Designing a minibinder for a Sphingomonadaceae GAF domain

An arginine supplies the only positive charge at this site on a GAF domain-containing protein from Sphingomonadaceae. Around it lies a largely helical surface of aliphatic side chains, three amides and a glutamate. The binder is a 64-residue helical miniprotein.

Target sequence: MDVREARRVAALHDYDILDTPREAAFDEVANLAARLCGTSIAVVNLIDADRQFFKAEVGLDVRETPLETSFCAKAILEDDFLLVPDARLDPRFGCNPLVTGDPHLRFYAGALLKTDDGLPIGTLCVLDTEPRTLTELQQQALKVLANQVWAS

Starting binder: DNLRREMERLRAYFRTRNFYAFILAALILDSIDKIENGDGEDDRFYMEIIETLLRILRRVIARL

Backbone model:
């Protein structure tokens, strides 16, 4: 694990948020994101060293998955935001098992959750099984909500 | 109504002062537009969105 990844993971662990019960404040943000963007899936996702942990989720019914097929693991490599209108057309995701097989994901948009010193520890994201786009206001909604998720 | 006027004032005020407050006000106005231009079927849905956005906006303003 390189030094940058080690720092990121250590910062995440310092929050003591992994493997904790659902909290209304995080659930509210996930539900609001899904409603504002009109998507069937929304997640407050934390990217650990070897898995992703869903602090809040709408439409998934699971609390963690491996990283191998994670869209959010790619999103934390971006500067601020990842938008994938149709995953079949994106070279990063076109062969992803979640796209080529069940659940046939098509759409992803994710705003980074960052520490005060800028380390990306997760995402607030929305997903759908149909191709989509988001208005600029919808994209900004995700960014603002991601910034405000820690304020509670 | 009075909420629309207040949000328009806040959106204008925060446009150059606080981007998060500006976007939150814009989202509330968008939701009000959905209610006013709709047929009433989705009014409760958008009212719940407005209530949640207002709580978040108040928190953002309180920290300024």
């Amino acid at each position: 694990m390189d030094v940058r990844e080690a720092r990121r993971v250590a910062a995440l662990h310092d929050y003591d948020i992994l493997d904790t019960p659902r909290e209304a404040a995080f659930d509210e943000v996930a539900n609001l994101a899904a409603r504002l963007c009109g998507t069937s899936i929304a997640v407050v996702n934390l990217i650990d060293a070897d898995r992703q942990f869903f602090k809040a989720e709408v439409g998934l019914d699971v609390r963690e998955t491996p990283l191998e097929t994670s869209f959010c693991a790619k999103a934390i490599l971006e500067d601020d935001f990842l938008l994938v209108p149709d995953a079949r057309l994106d070279p990063r995701f076109g062969c992803n098992p979640l796209v080529t097989g069940d659940p046939h994901l098509r759409f992803y948009a994710g705003a980074l959750l960052k520490t005060d010193d800028g380390l990306p520890i997760g995402t607030l994201c929305v997903l759908d099984t149909e191709p989509r786009t988001l208005t600029e206001l919808q994209q900004q909604a995700l960014k603002v909500l991601a910034n405000q998720v820690w304020a509670s | 109504d009075n909420l629309r006027r207040e949000m328009e004032r806040l959106r204008a005020y925060f446009r150059t002062r606080n981007f998060y407050a500006f976007i939150l006000a814009a989202l509330i106005l968008d939701s009000i537009d959905k209610i006013e231009n709709g047929d009433g079927e989705d009014d409760r849905f958008y009212m719940e969105i407005i209530e949640t956005l207002l709580r978040i906006l108040r928190r953002v303003i309180a920290r300024l």

All structures and binding effects here are estimated by computation, and only experiments could confirm them. Each round mutates the incumbent, the best binder so far, and is judged against it.

1. Q: What does L24M/V60A do to the starting binder? A: The modelled interface deteriorates sharply. In the incumbent, L24 on helix 2 rests against target V144, and V60 on helix 3 against target Q148. The variant has no reliable bound pose. A more flexible methionine and a smaller alanine could each loosen the packing, but their effects cannot be separated.

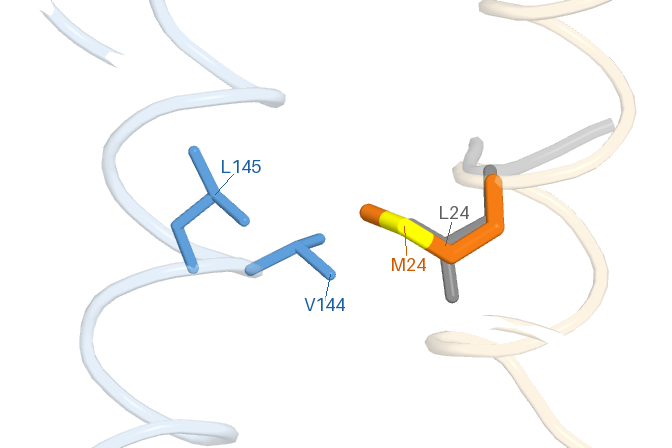
L24M beside target V144 and L145, with the old side chain gray, the new one orange and target residues blue. In every panel, a dashed line is a polar contact in that particular model; some don't hold up in repeat predictions, and the text doesn't count them.

2. Q: How does L27F fare? A: It brings a large deterioration of the modelled interface. Binder L27, on helix 2, nestles among target L36, L137 and A141, whereas the phenylalanine variant cannot be placed with confidence. This aliphatic patch probably accommodates a branched leucine more easily than a broad, rigid ring.

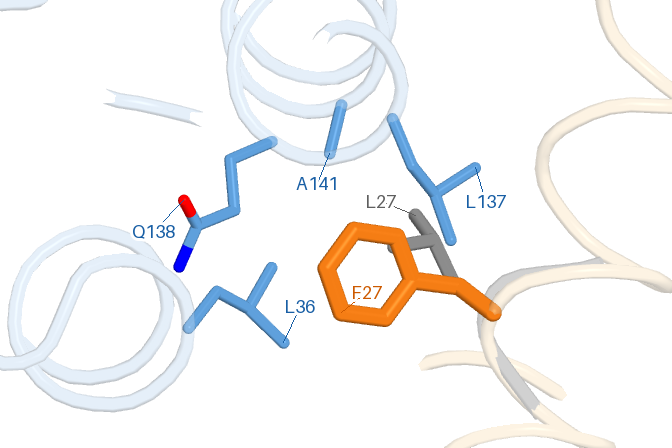
L27F with target L36, L137, Q138 and A141.

3. Q: What follows from F45Y/T52F, both on helix 3? A: The modelled interface deteriorates badly. Binder F45 lies against target R35, and T52 against target E28 and L32; after mutation, the binding pose is uncertain. Either the added hydroxyl at 45 or the extra bulk at 52 could be responsible.

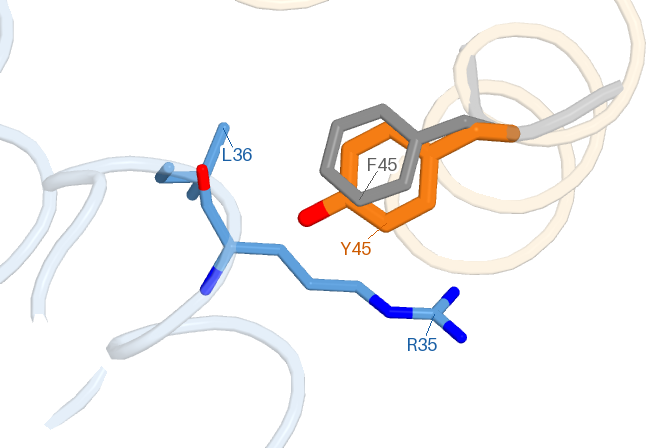
F45Y near target R35 and L36, with the variant overlaid on the earlier design's pose.

4. Q: What is the effect of I50A? A: The modelled interface deteriorates greatly. Binder I50, on helix 3, has no persistent target contact, yet the alanine variant lacks a dependable pose. Contacts do not explain this; perhaps the isoleucine supports the binder's own fold.

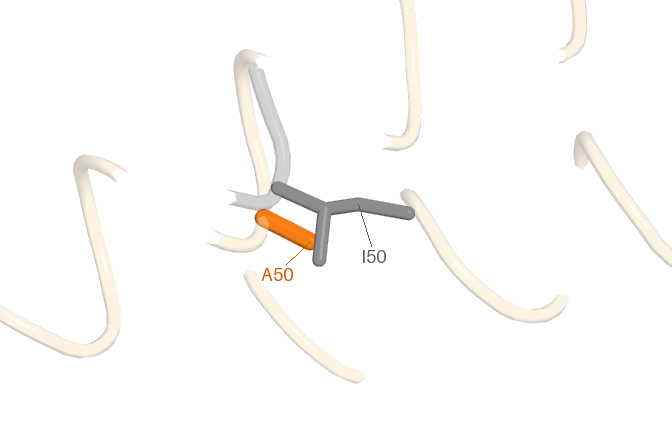
I50A, with no target residue near enough to draw.

5. Q: What happens with Y20K/L27F on helix 2? A: The modelled interface deteriorates steeply. Binder Y20 touches target V144 and N147 and hydrogen-bonds to the latter, while L27 occupies its aliphatic patch. No convincing pose emerges for the variant. Since L27F has this effect alone, the round says little about lysine at 20.

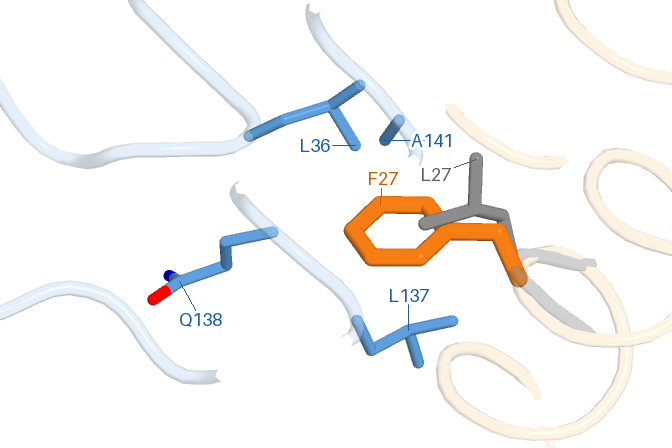
L27F shown against target L36, L137, Q138 and A141.

6. Q: How does F19H compare with the incumbent? A: The modelled interface improves greatly. On helix 2, the binder's phenylalanine simply leans on target Q140, whereas histidine forms a hydrogen bond with it. A ring with polar nitrogens is plausibly a better partner for the glutamine's amide. F19H is carried forward.

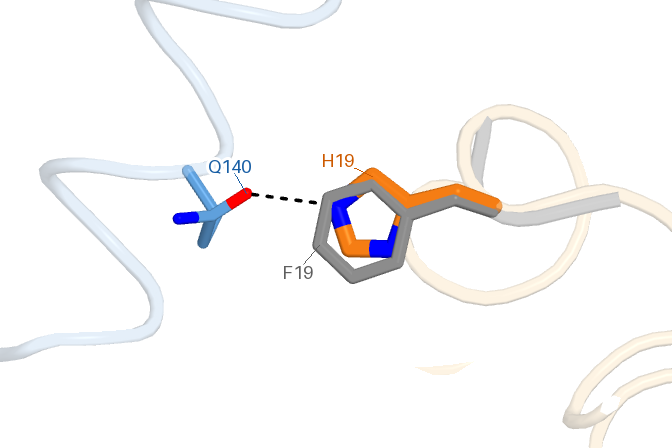
F19H next to target Q140.

7. Q: What comes of I56V on helix 3? A: The modelled interface deteriorates. Both isoleucine and valine sit against target Q148, so no change of partner explains the result. Valine is one carbon smaller and may fill the space less completely.

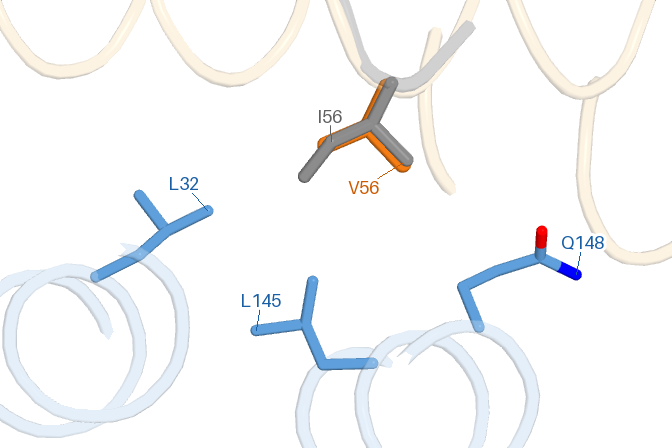
I56V among target L32, L145 and Q148.

8. Q: What does T52Y do? A: A large deterioration of the modelled interface follows. The binder's compact threonine fits against target E28 and L32, but tyrosine leaves the pose unresolved. An aromatic ring may be awkward here, which would also fit round 3.

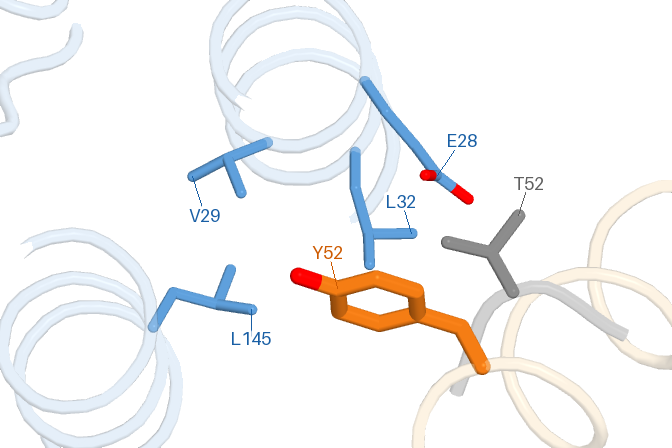
T52Y with target E28, V29, L32 and L145.

9. Q: Where does Y20D leave the design? A: The modelled interface improves. The binder's aspartate keeps tyrosine's contact with target V144, but hydrogen-bonds to target Q148 instead of N147. A short carboxylate is a good acceptor for an amide's hydrogens and may suit this polar spot better. The incumbent now carries F19H/Y20D.

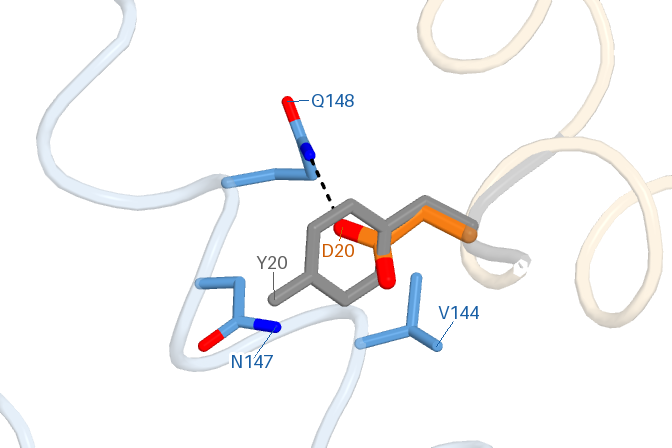
Y20D beside target V144, N147 and Q148.

10. Q: What is the result of D42H? A: The modelled interface is essentially unchanged. Position 42 lies in a binder loop, where neither side chain makes lasting contact with the target, so removing the negative charge apparently matters little. D42 stays.

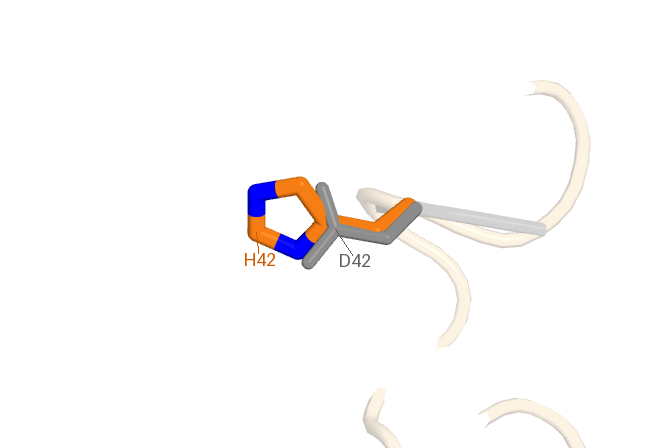
D42H, with no target residue within drawing range.

11. Q: How does L27M/R55Y turn out? A: The modelled interface deteriorates sharply. Methionine at binder position 27 keeps leucine's partners, target L36, L137 and A141. On helix 3, however, tyrosine gives up R55's salt bridge with target E28 and makes no regular contact, and binder T52 also loses touch with E28. The missing charge pair is the likelier cause, though neither mutation is tested alone.

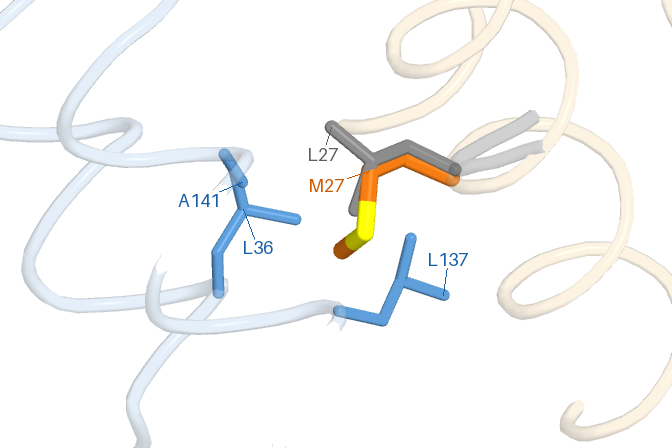
L27M amid target L36, L137 and A141.

12. Q: What about A26E on helix 2? A: The modelled interface holds about level. The binder's alanine only grazes target L137, while the longer glutamate lies against it, presumably through its methylene groups. Meanwhile, binder I23 loses contact with target L137, and binder L53 with target L36. Gain and losses may cancel, and the incumbent stands.

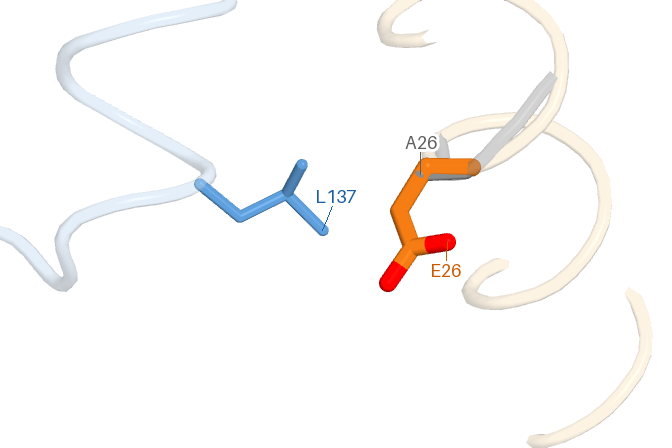
A26E next to target L137.

13. Q: How does K34R on helix 2 perform? A: There is little change in the modelled interface. The swap preserves the positive charge, and neither residue consistently reaches the target. Elsewhere, binder D20 gains a hydrogen bond to target N147, without evident benefit. K34 stays.

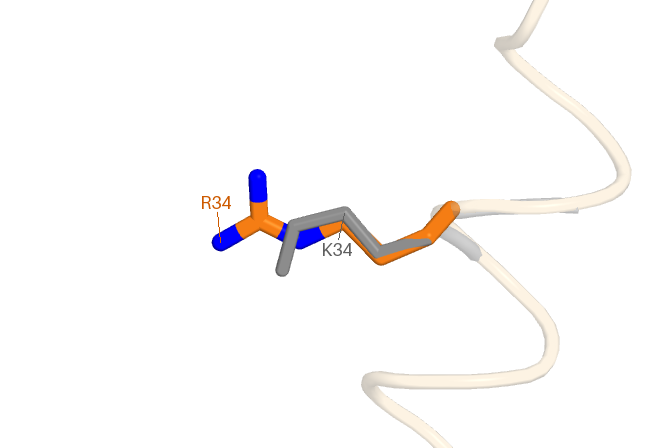
K34R, with no target residue close enough to show.

14. Q: What does T52Y do now that the incumbent carries F19H/Y20D? A: The modelled interface deteriorates, though less severely than in round 8. This time the binder's tyrosine has a defined pose against target E28 and L32, the same partners as threonine. The ring can evidently be accommodated, but probably fits less comfortably than the small side chain.

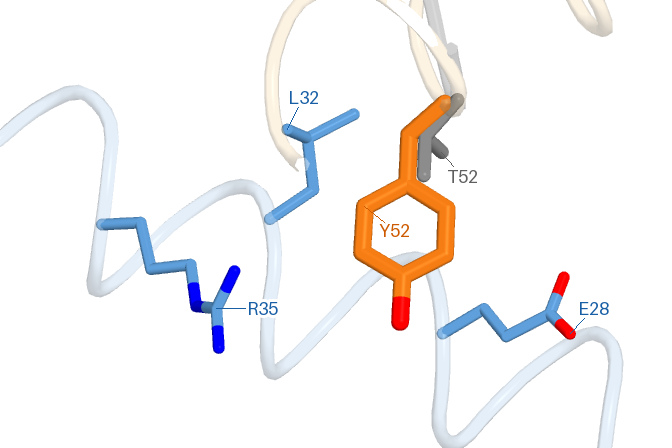
T52Y alongside target E28, L32 and R35.

15. Q: What is the outcome of I49L/I56H on helix 3? A: The modelled interface deteriorates. Binder position 49 keeps its contact with target R35 but trades target L32 for L36. Histidine at 56 leaves target Q148 to touch target L32 and hydrogen-bond to target E28. The new bond apparently fails to offset the altered packing, although the cost cannot be assigned to either mutation.

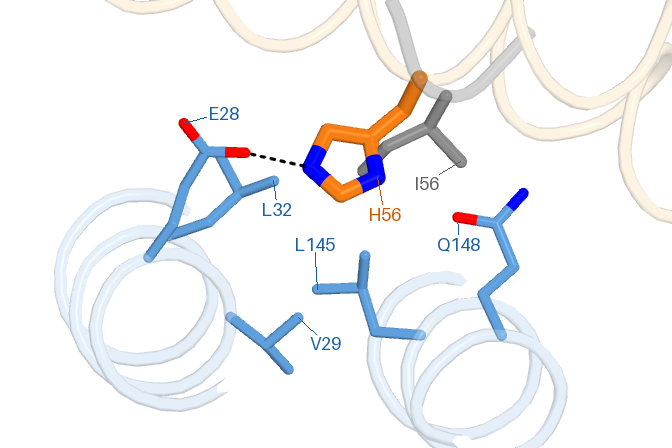
I56H among target E28, V29, L32, L145 and Q148.

16. Q: What does N2P/A26E do? A: The modelled interface improves. Binder position 2, on helix 1, has no stable target contact before or after. E26 repeats round 12, meeting target L137 while binder I23 and L53 shed the same contacts. Binder D20 gains the bond to target N147 seen in round 13. Neither set of changes helped in those rounds, so contacts do not explain the gain. Proline may steady the start of the helix, alone or in concert with A26E. Both mutations are kept.

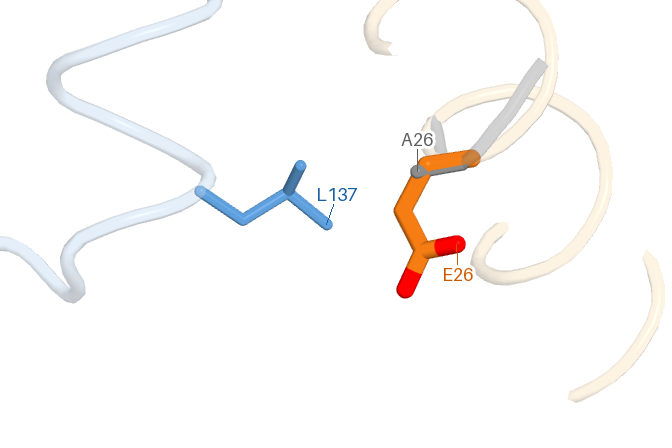
A26E shown with target L137.

The best design overall carries N2P/F19H/Y20D/A26E. Its modelled interface is greatly improved over the start and is predicted with confidence.

Final binder: DPLRREMERLRAYFRTRNHDAFILAELILDSIDKIENGDGEDDRFYMEIIETLLRILRRVIARL

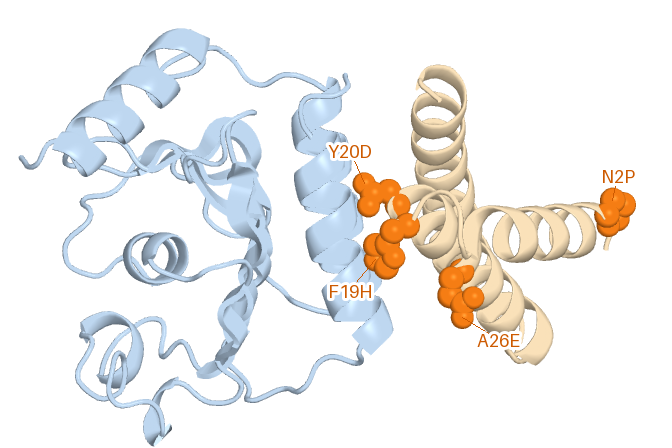
The whole final complex, with the target pale blue, the binder pale orange and side chains that differ from the start as orange spheres.

For this target, the predictions favor aliphatic packing bordered by matched polar groups, presented on binder helices 2 and 3. The target's amides appear to want hydrogen-bonding partners: histidine at binder position 19 for Q140, and aspartate at 20 for N147 and Q148. Binder R63 also bonds to Q148 in the final model.

On helix 2, the favored design keeps leucine at 27 against target L36, L137 and A141, with binder I23 and L24 covering target V144. Glutamate at 26 also reaches target L137, but helps only when accompanied by proline at 2. On helix 3, binder F45, I49 and L53 cover target R35 and L32, a small threonine at 52 meets target E28 and L32, and binder I56 and V60 rest on target Q148. Two salt bridges join binder E48 to target R35 and binder R55 to target E28. Several of these positions are never varied alone, so their preferences are less certain.

The predictions argue against phenylalanine at binder position 27, aromatic rings at 52 and, more tentatively, losing the positive charge at 55. They also disfavor shortening binder I56 to valine or I50 to alanine, even though I50 makes no sustained contact with the target.